The target was a nucleotidyltransferase domain-containing protein from Bacteroidales. Its binding site spanned helices, strands and loops, with aromatic side chains set among acidic and basic ones.

Target sequence: MDRRTLTRDEALELVRKYKRVISARFDVEPKVMMFGSYSKGYANPDSDIDVAVIVPTYGDSKFEISKKLWRDVREVSFLIEPVLMAEDRQSPLYHDVMRTGVAV

The starting design was a 77-residue helical minibinder: SLEELIAEAPEELQPFYRKMLRILDRIENRGEDDEEDDEDVREKLMILRWMIAEYEKEHPEIAAIFKARVSRLLAAQ

Computed backbone of the complex, before any changes:
């Protein structure tokens, strides 16, 4: 089976669609950023589209929210790998995403 | 083989199963250079276990294979 790498613009369009799909789950629209290989320009046909979903806080609900984000992937593309992040729990990955990611 | 089973699955589920395979292979082959710590890996494995169960009725044979693999990886963490 021949598979091709999406262009960066094609991946961004999928991320924009994903943001629209997941926004219904949140009272305040989350910040959504593409990161990883598609953002940095070394994607290949097996690369996931890494998507940070950034909220002010998730409290004790990280796992429950993450499950819904993963379920919503099927509405858009199984290439998407969502990562839930919170502004009140900033990690090294959060900082890398903010430095190198692309907001949609 | 698992690749052959995936190829025989409904077309709309094949990308999901290929995604599962890619993630599990990545976890099995992660090294010291990976940015993910053990807690992050465990959380991802738990999400995958839940997702496999969500599609179990659509293809129980593939689900059983993936559940066994996830269980093995969780025990190794």
């Amino acid at each position: 089976m021949d598979r091709r790498t999406l262009t960066r613009d094609e991946a961004l369009e999928l991320v924009r669609k994903y943001k629209r799909v997941i926004s219904a789950r949140f009272d305040v629209e989350p910040k959504v950023m593409m990161f990883g290989s598609y953002s940095k320009g070394y994607a290949n046909p097996d690369s996931d589209i890494d998507v940070a979903v950034i909220v002010p806080t998730y409290g004790d609900s990280k796992f429950e929210i993450s499950k819904k984000l993963w379920r919503d992937v099927r509405e858009v593309s199984f290439l998407i790998e969502p990562v839930l992040m919170a502004e009140d729990r900033q990690s090294p990955l959060y900082h890398d995403v903010m430095r190198t990611g692309v907001a949609v | 083989s698992l690749e052959e089973l995936i190829a025989e699955a409904p077309e709309e589920l094949q990308p999901f199963y290929r995604k599962m395979l890619r993630i599990l292979d990545r976890i099995e082959n992660r090294g010291e250079d990976d940015e993910e710590d053990d807690e992050d890996v465990r959380e991802k494995l738990m999400i995958l276990r839940w997702m496999i169960a969500e599609y179990e009725k659509e293809h129980p044979e593939i689900a059983a294979i993936f559940k066994a693999r996830v269980s093995r990886l969780l025990a190794a963490q």

All structures, and every verdict on binding, came from computation rather than measurement. Each mutant was built on the best design so far, which I'll call the template, and changes always refer to the binder.

In the computational screen, Glu35Pro was predicted to strengthen binding. Glu35 sat in a loop with no steady hold on the target, whereas proline packed against the target's Leu93. A nonpolar ring suits a leucine neighbour, and it may also have stiffened the loop. This mutant became the template.

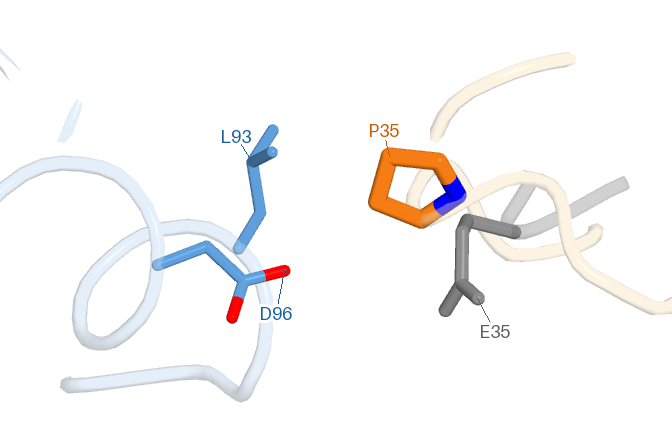
Glu35Pro near the target's Leu93 and Asp96, with the old side chain in gray, the new one in orange and target residues in blue. Only one of the repeated predictions is pictured each time, with dashes for its possible hydrogen bonds; only those that persist from model to model count as bonds in the text.

Benchmarked against the template, the Ile23Phe/Ile47Leu mutant ranked about equally for predicted binding. In helix 2, Ile23 had rested on the target's Trp70, a contact phenylalanine did not keep. In helix 3, Leu47 retained isoleucine's packing on the target's Phe63, Ser66 and Trp70 and added Lys67. Losses and gains may have cancelled, and the template stayed.

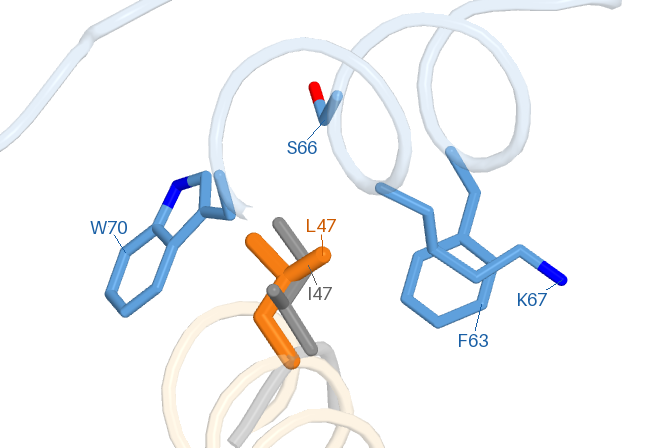
Ile47Leu beside the target's Phe63, Ser66, Lys67 and Trp70.

Scoring placed Lys44Arg with Glu54Asp below the template for predicted binding. Both helix 3 changes conserved charge. Arg44 kept the salt bridge to the target's Glu81, and Asp54 kept the one to Arg71 while adding another to Arg74. These contacts did not explain the drop, and neither change was kept.

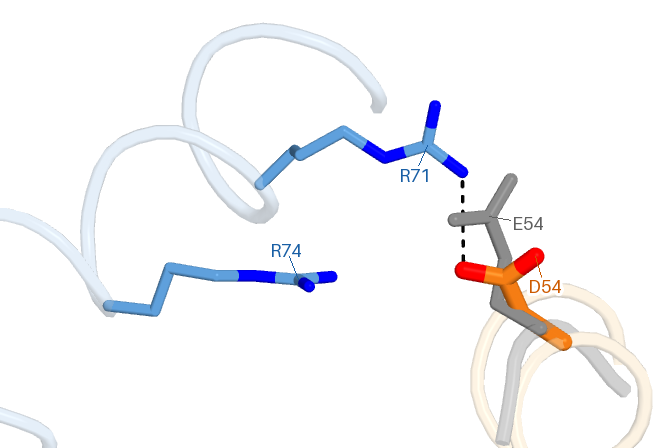
Glu54Asp with the target's Arg71 and Arg74.

For the modelled complex, Arg22Glu with Tyr55Phe sharply reduced affinity. Arg22 had formed a salt bridge with the target's Asp48 and both packed on Asp46 and hydrogen-bonded to its backbone. Glutamate traded all that for a salt bridge to the target's Arg3. Phe55, lacking a hydroxyl, lost tyrosine's hydrogen bond to the target's Arg74. Putting an acid beside an acidic loop was a plausible cause, though either change could have contributed.

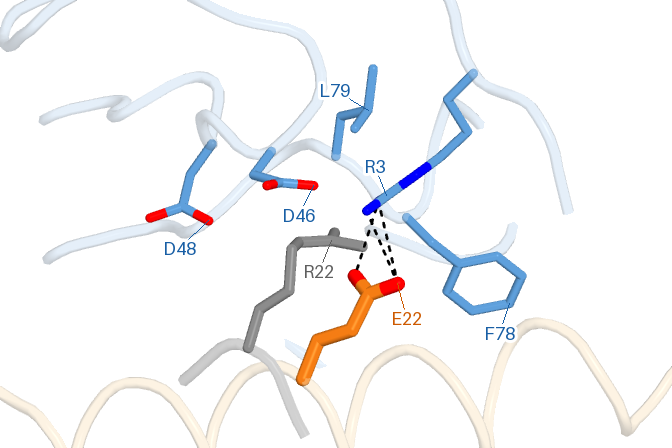
Arg22Glu among the target's Arg3, Asp46, Asp48, Phe78 and Leu79.

Once Glu12Tyr and Leu48Lys were introduced, predicted binding was neither clearly tighter nor weaker. Position 12 only grazed the target's Phe78 with either side chain. Position 48 went from brushing the target's Trp70 to a salt bridge with Glu81, but the binder's Arg26 lost its own bridge to Glu81 and gained one to Asp50. This looked like an exchange of partners with little net gain, and the template stayed.

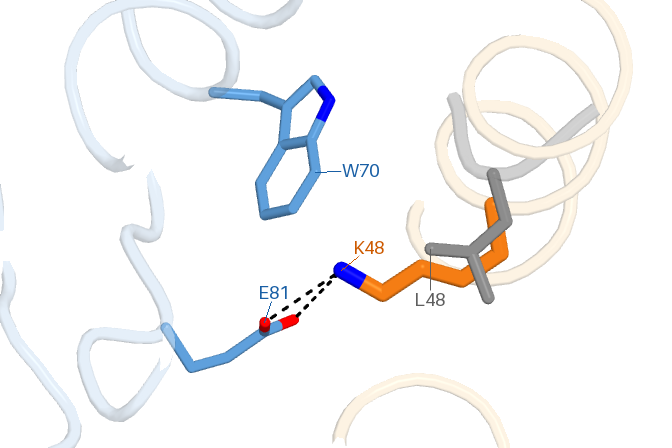
Leu48Lys near the target's Trp70 and Glu81.

The Pro15Ala/Glu43Met mutant was built next, and it was predicted to be the stronger binder. Alanine lay against the target's Phe78 as proline had, and is generally more comfortable in a helix. In helix 3, Met43 gave up glutamate's salt bridge to the target's Lys62 but still packed on that lysine and also reached Phe63. Covering the aromatic ring may have been worth more than the charge pair, although the two changes were not separated. Both entered the template.

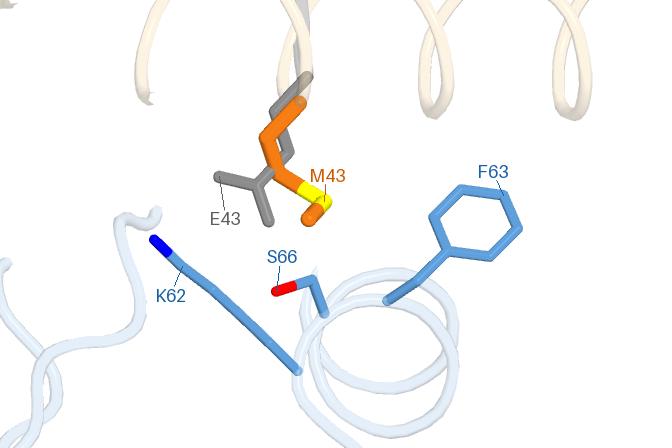
Glu43Met alongside the target's Lys62, Phe63 and Ser66.

In the screen, Ala15Val with Arg22Leu was predicted to weaken binding greatly. Valine still contacted the target's Phe78, but Leu22 made only glancing contact with Asp46, without arginine's backbone hydrogen bond or its salt bridge to Asp48. As with Arg22Glu, removing this arginine accompanied a large loss, suggesting that the acidic loop favored a positive partner. Valine's poor fit in helices could have added to the cost.

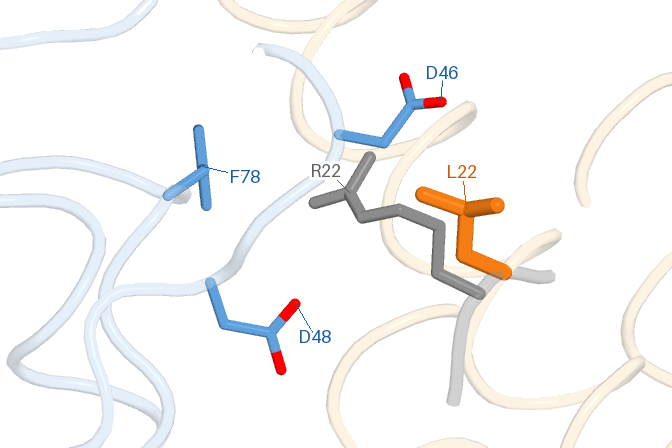
Arg22Leu near the target's Asp46, Asp48 and Phe78.

Compared with the template, the Ile23Arg/Arg26Lys mutant ranked higher for predicted binding. Ile23 had packed against the target's Trp70 and Glu81. Arginine kept the Trp70 contact, formed salt bridges with Asp48 and Glu81, and hydrogen-bonded to the backbone of Phe78 and Ile80. Lys26 gave up Arg26's bridges to the same acids and only skimmed Asp48 and Asp50. The charge pairing had in effect moved one helical turn, to where an arginine could also lie against the tryptophan. Both changes were carried forward.

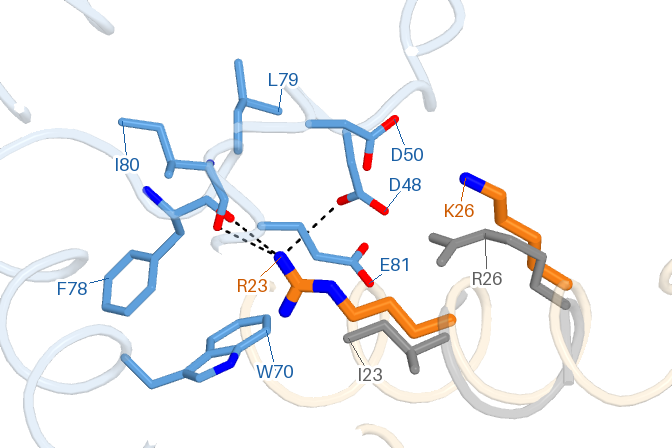
Ile23Arg and Arg26Lys with the target's Asp48, Asp50, Trp70, Phe78, Ile80 and Glu81.

Scoring put Met51Leu far below the template for predicted binding. Met51, in helix 3, had packed on the target's Trp70. The mutant gave no reliable bound structure, so leucine's contacts could not be read. Perhaps its branched side chain could not follow the ring as a flexible methionine could.

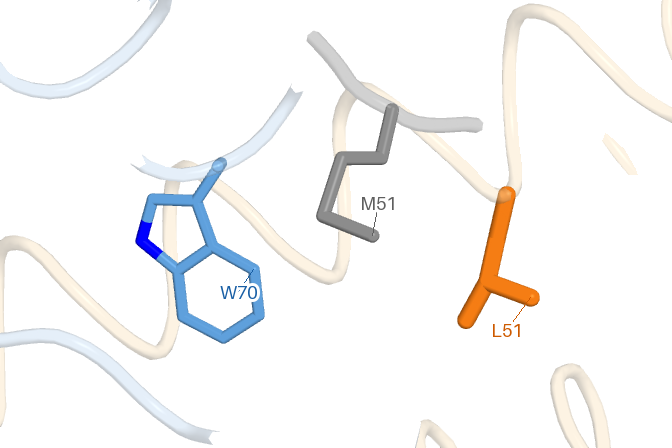
Met51Leu beside the target's Trp70, with the mutant laid onto the earlier design's pose.

In the modelled complex, Met43Ile cut affinity steeply. Isoleucine touched the same target residues, Lys62 and Phe63, so the contacts alone did not account for it. Branching next to the backbone may have suited the helix or this surface less well than methionine's long chain. Met43 stayed.

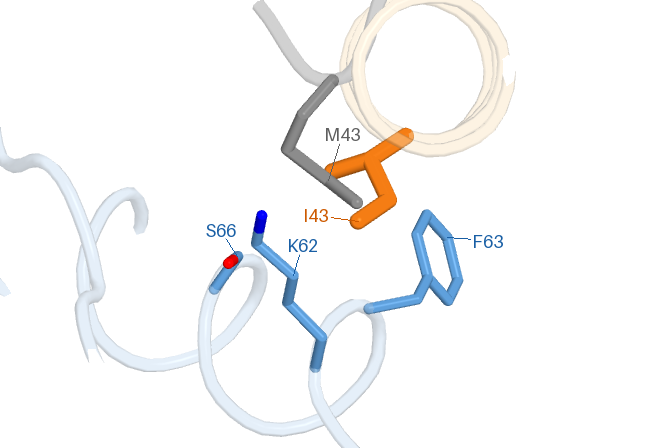
Met43Ile against the target's Lys62, Phe63 and Ser66.

With Glu54Gly and Lys67Leu introduced, the design became a tighter binder in the predictions. Glycine removed Glu54's salt bridges to the target's Arg71 and Arg74, while the binder's position 67, in helix 4, made no lasting target contact before or after. The contacts offered no explanation for the gain, but those salt bridges were apparently dispensable. The pair joined the template.

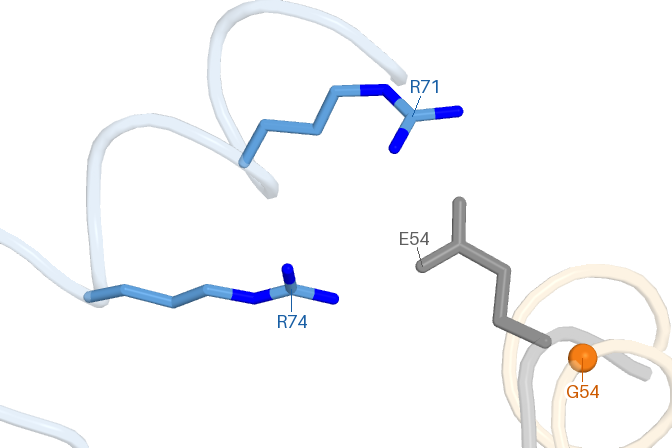
Glu54Gly near the target's Arg71 and Arg74.

The Glu11Pro/Arg23Val mutant, built from that template, was predicted to be the weaker binder. Position 11 stayed clear of the target either way. Valine still packed on the target's Trp70 but could not replace arginine's salt bridges to Asp48 and Glu81. The binder shifted, gaining contact with the target's Phe78 while its Pro35 came off Asp96 and its Glu36 came off Leu93.

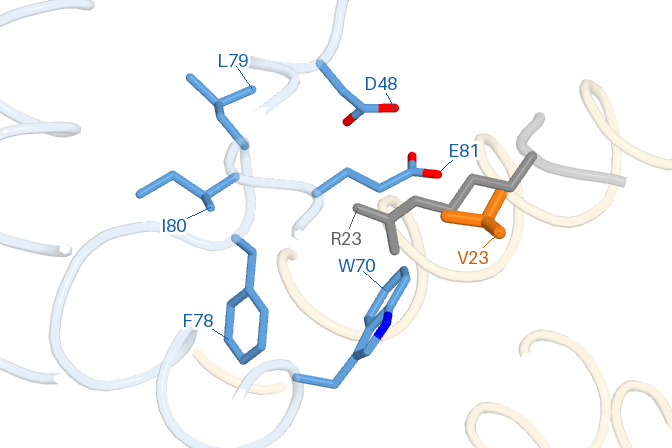
Arg23Val, from the Glu11Pro/Arg23Val mutant, among the target's Asp48, Trp70, Phe78 and Glu81.

The screen predicted that Arg23Val with Trp50Gly would weaken binding. Val23 lost both salt bridges and only brushed the target's Trp70 and Glu81. Glycine also erased Trp50's packing on the target's Lys67 and Arg71, and the binder again moved. With both changes present, the tryptophan's own contribution could not be judged.

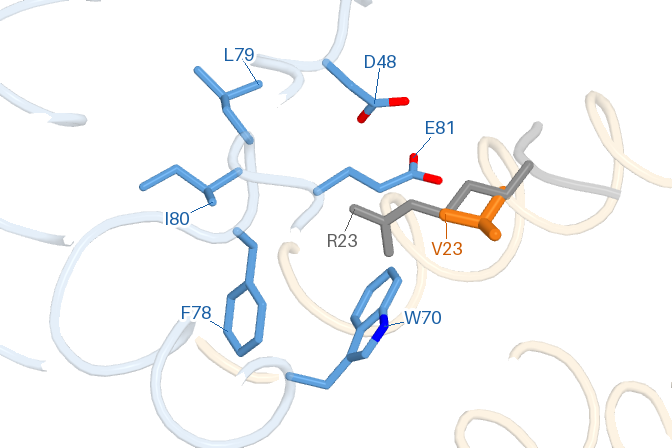
Arg23Val, from the Arg23Val/Trp50Gly mutant, near the target's Asp48, Trp70 and Glu81.

Set against the template, Arg23Val with Ser71Glu ranked lower for predicted binding. The binder's position 71, in helix 4, had no stable target contact as serine or glutamate. Val23 kept only the packing on the target's Trp70, and the pose shifted with the same loss of loop contacts.

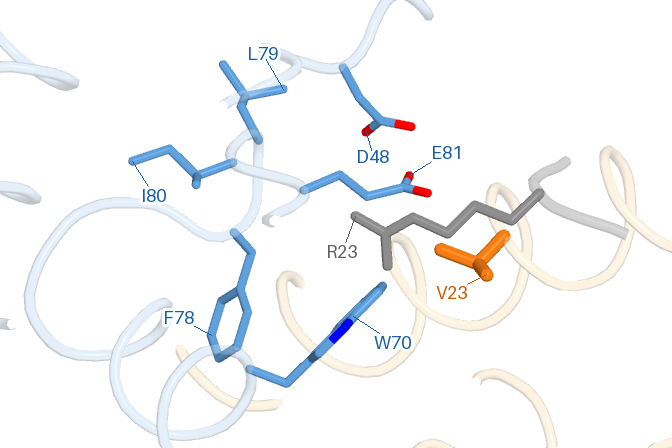
Arg23Val, from the Arg23Val/Ser71Glu mutant, beside the target's Asp48, Trp70 and Glu81.

Arg23Val with Arg69His scored below the template for predicted binding. Position 69, also in helix 4, did not engage the target with either residue. Valine again lay on the target's Trp70 without the salt bridges, and the binder slid. The same decline beside different partner changes pointed to the loss of Arg23 as the common cause, and none of these mutants was kept.

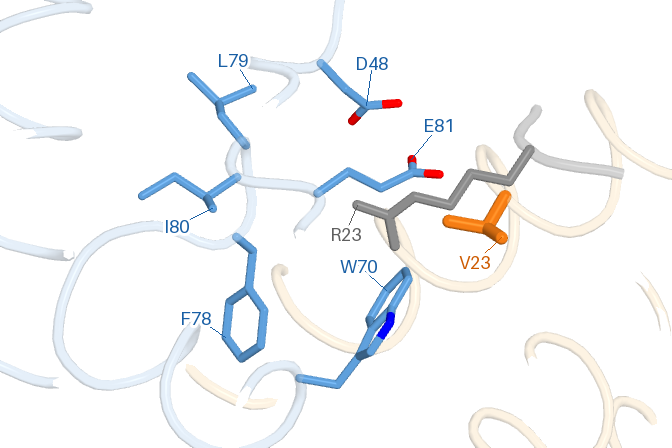
Arg23Val, from the Arg23Val/Arg69His mutant, with the target's Asp48, Trp70 and Glu81.

For the modelled complex, Lys19Thr with Lys26His strongly reduced affinity. In helix 2, Thr19 packed on the target's Phe78 in place of lysine's salt bridge to Asp48, while position 26 went from grazing Asp50 to grazing Asp48. The binder's Arg22 picked up a bridge to Asp48, but its Pro35 and Glu36 again lost their contacts with Asp96 and Leu93. Removing positive charge opposite these acids was a likely cause, with Lys19 the more obvious suspect.

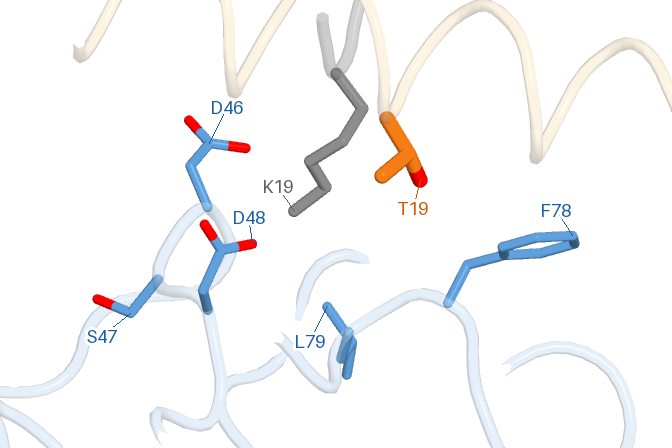
Lys19Thr near the target's Asp46, Ser47, Asp48, Phe78 and Leu79.

The best design overall carried Pro15Ala, Ile23Arg, Arg26Lys, Glu35Pro, Glu43Met, Glu54Gly and Lys67Leu. It was predicted to bind far better than the starting design, with a confidently modelled interface.

Final sequence: SLEELIAEAPEELQAFYRKMLRRLDKIENRGEDDPEDDEDVRMKLMILRWMIAGYEKEHPEIAAIFLARVSRLLAAQ

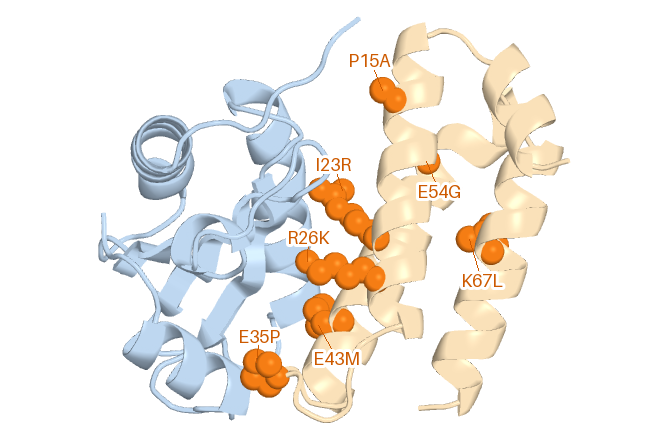
The whole final complex, with the target in pale blue, the binder in pale orange and side chains that differ from the start as orange spheres.

Taken together, the predictions favored long, positive side chains on helix 2 facing the target's acids: Lys19 for Asp48, Arg22 for Asp46, and Arg23 bridging Asp48 and Glu81 while lying on Trp70. Lys44 in helix 3 also paired with Glu81. Otherwise, helix 3 supplied nonpolar packing, with Met43, Met46 and Ile47 on the target's Phe63, Ile47 and Met51 on Trp70, and Trp50 on Lys67 and Arg71. In the binder's loop, proline at 35 was favored against the target's Leu93 and Asp96, with Glu36 also resting on Leu93.

The predictions argued against removing the positive charge at 19, 22 or 23, although those changes were always made in pairs. They argued most directly against branched replacements for the methionines, namely isoleucine at 43 and leucine at 51. Extra salt bridges from positions 48 and 54 brought no evident benefit, so the modelled preference was for charge on the acidic patch and flexible, nonpolar side chains over Phe63 and Trp70.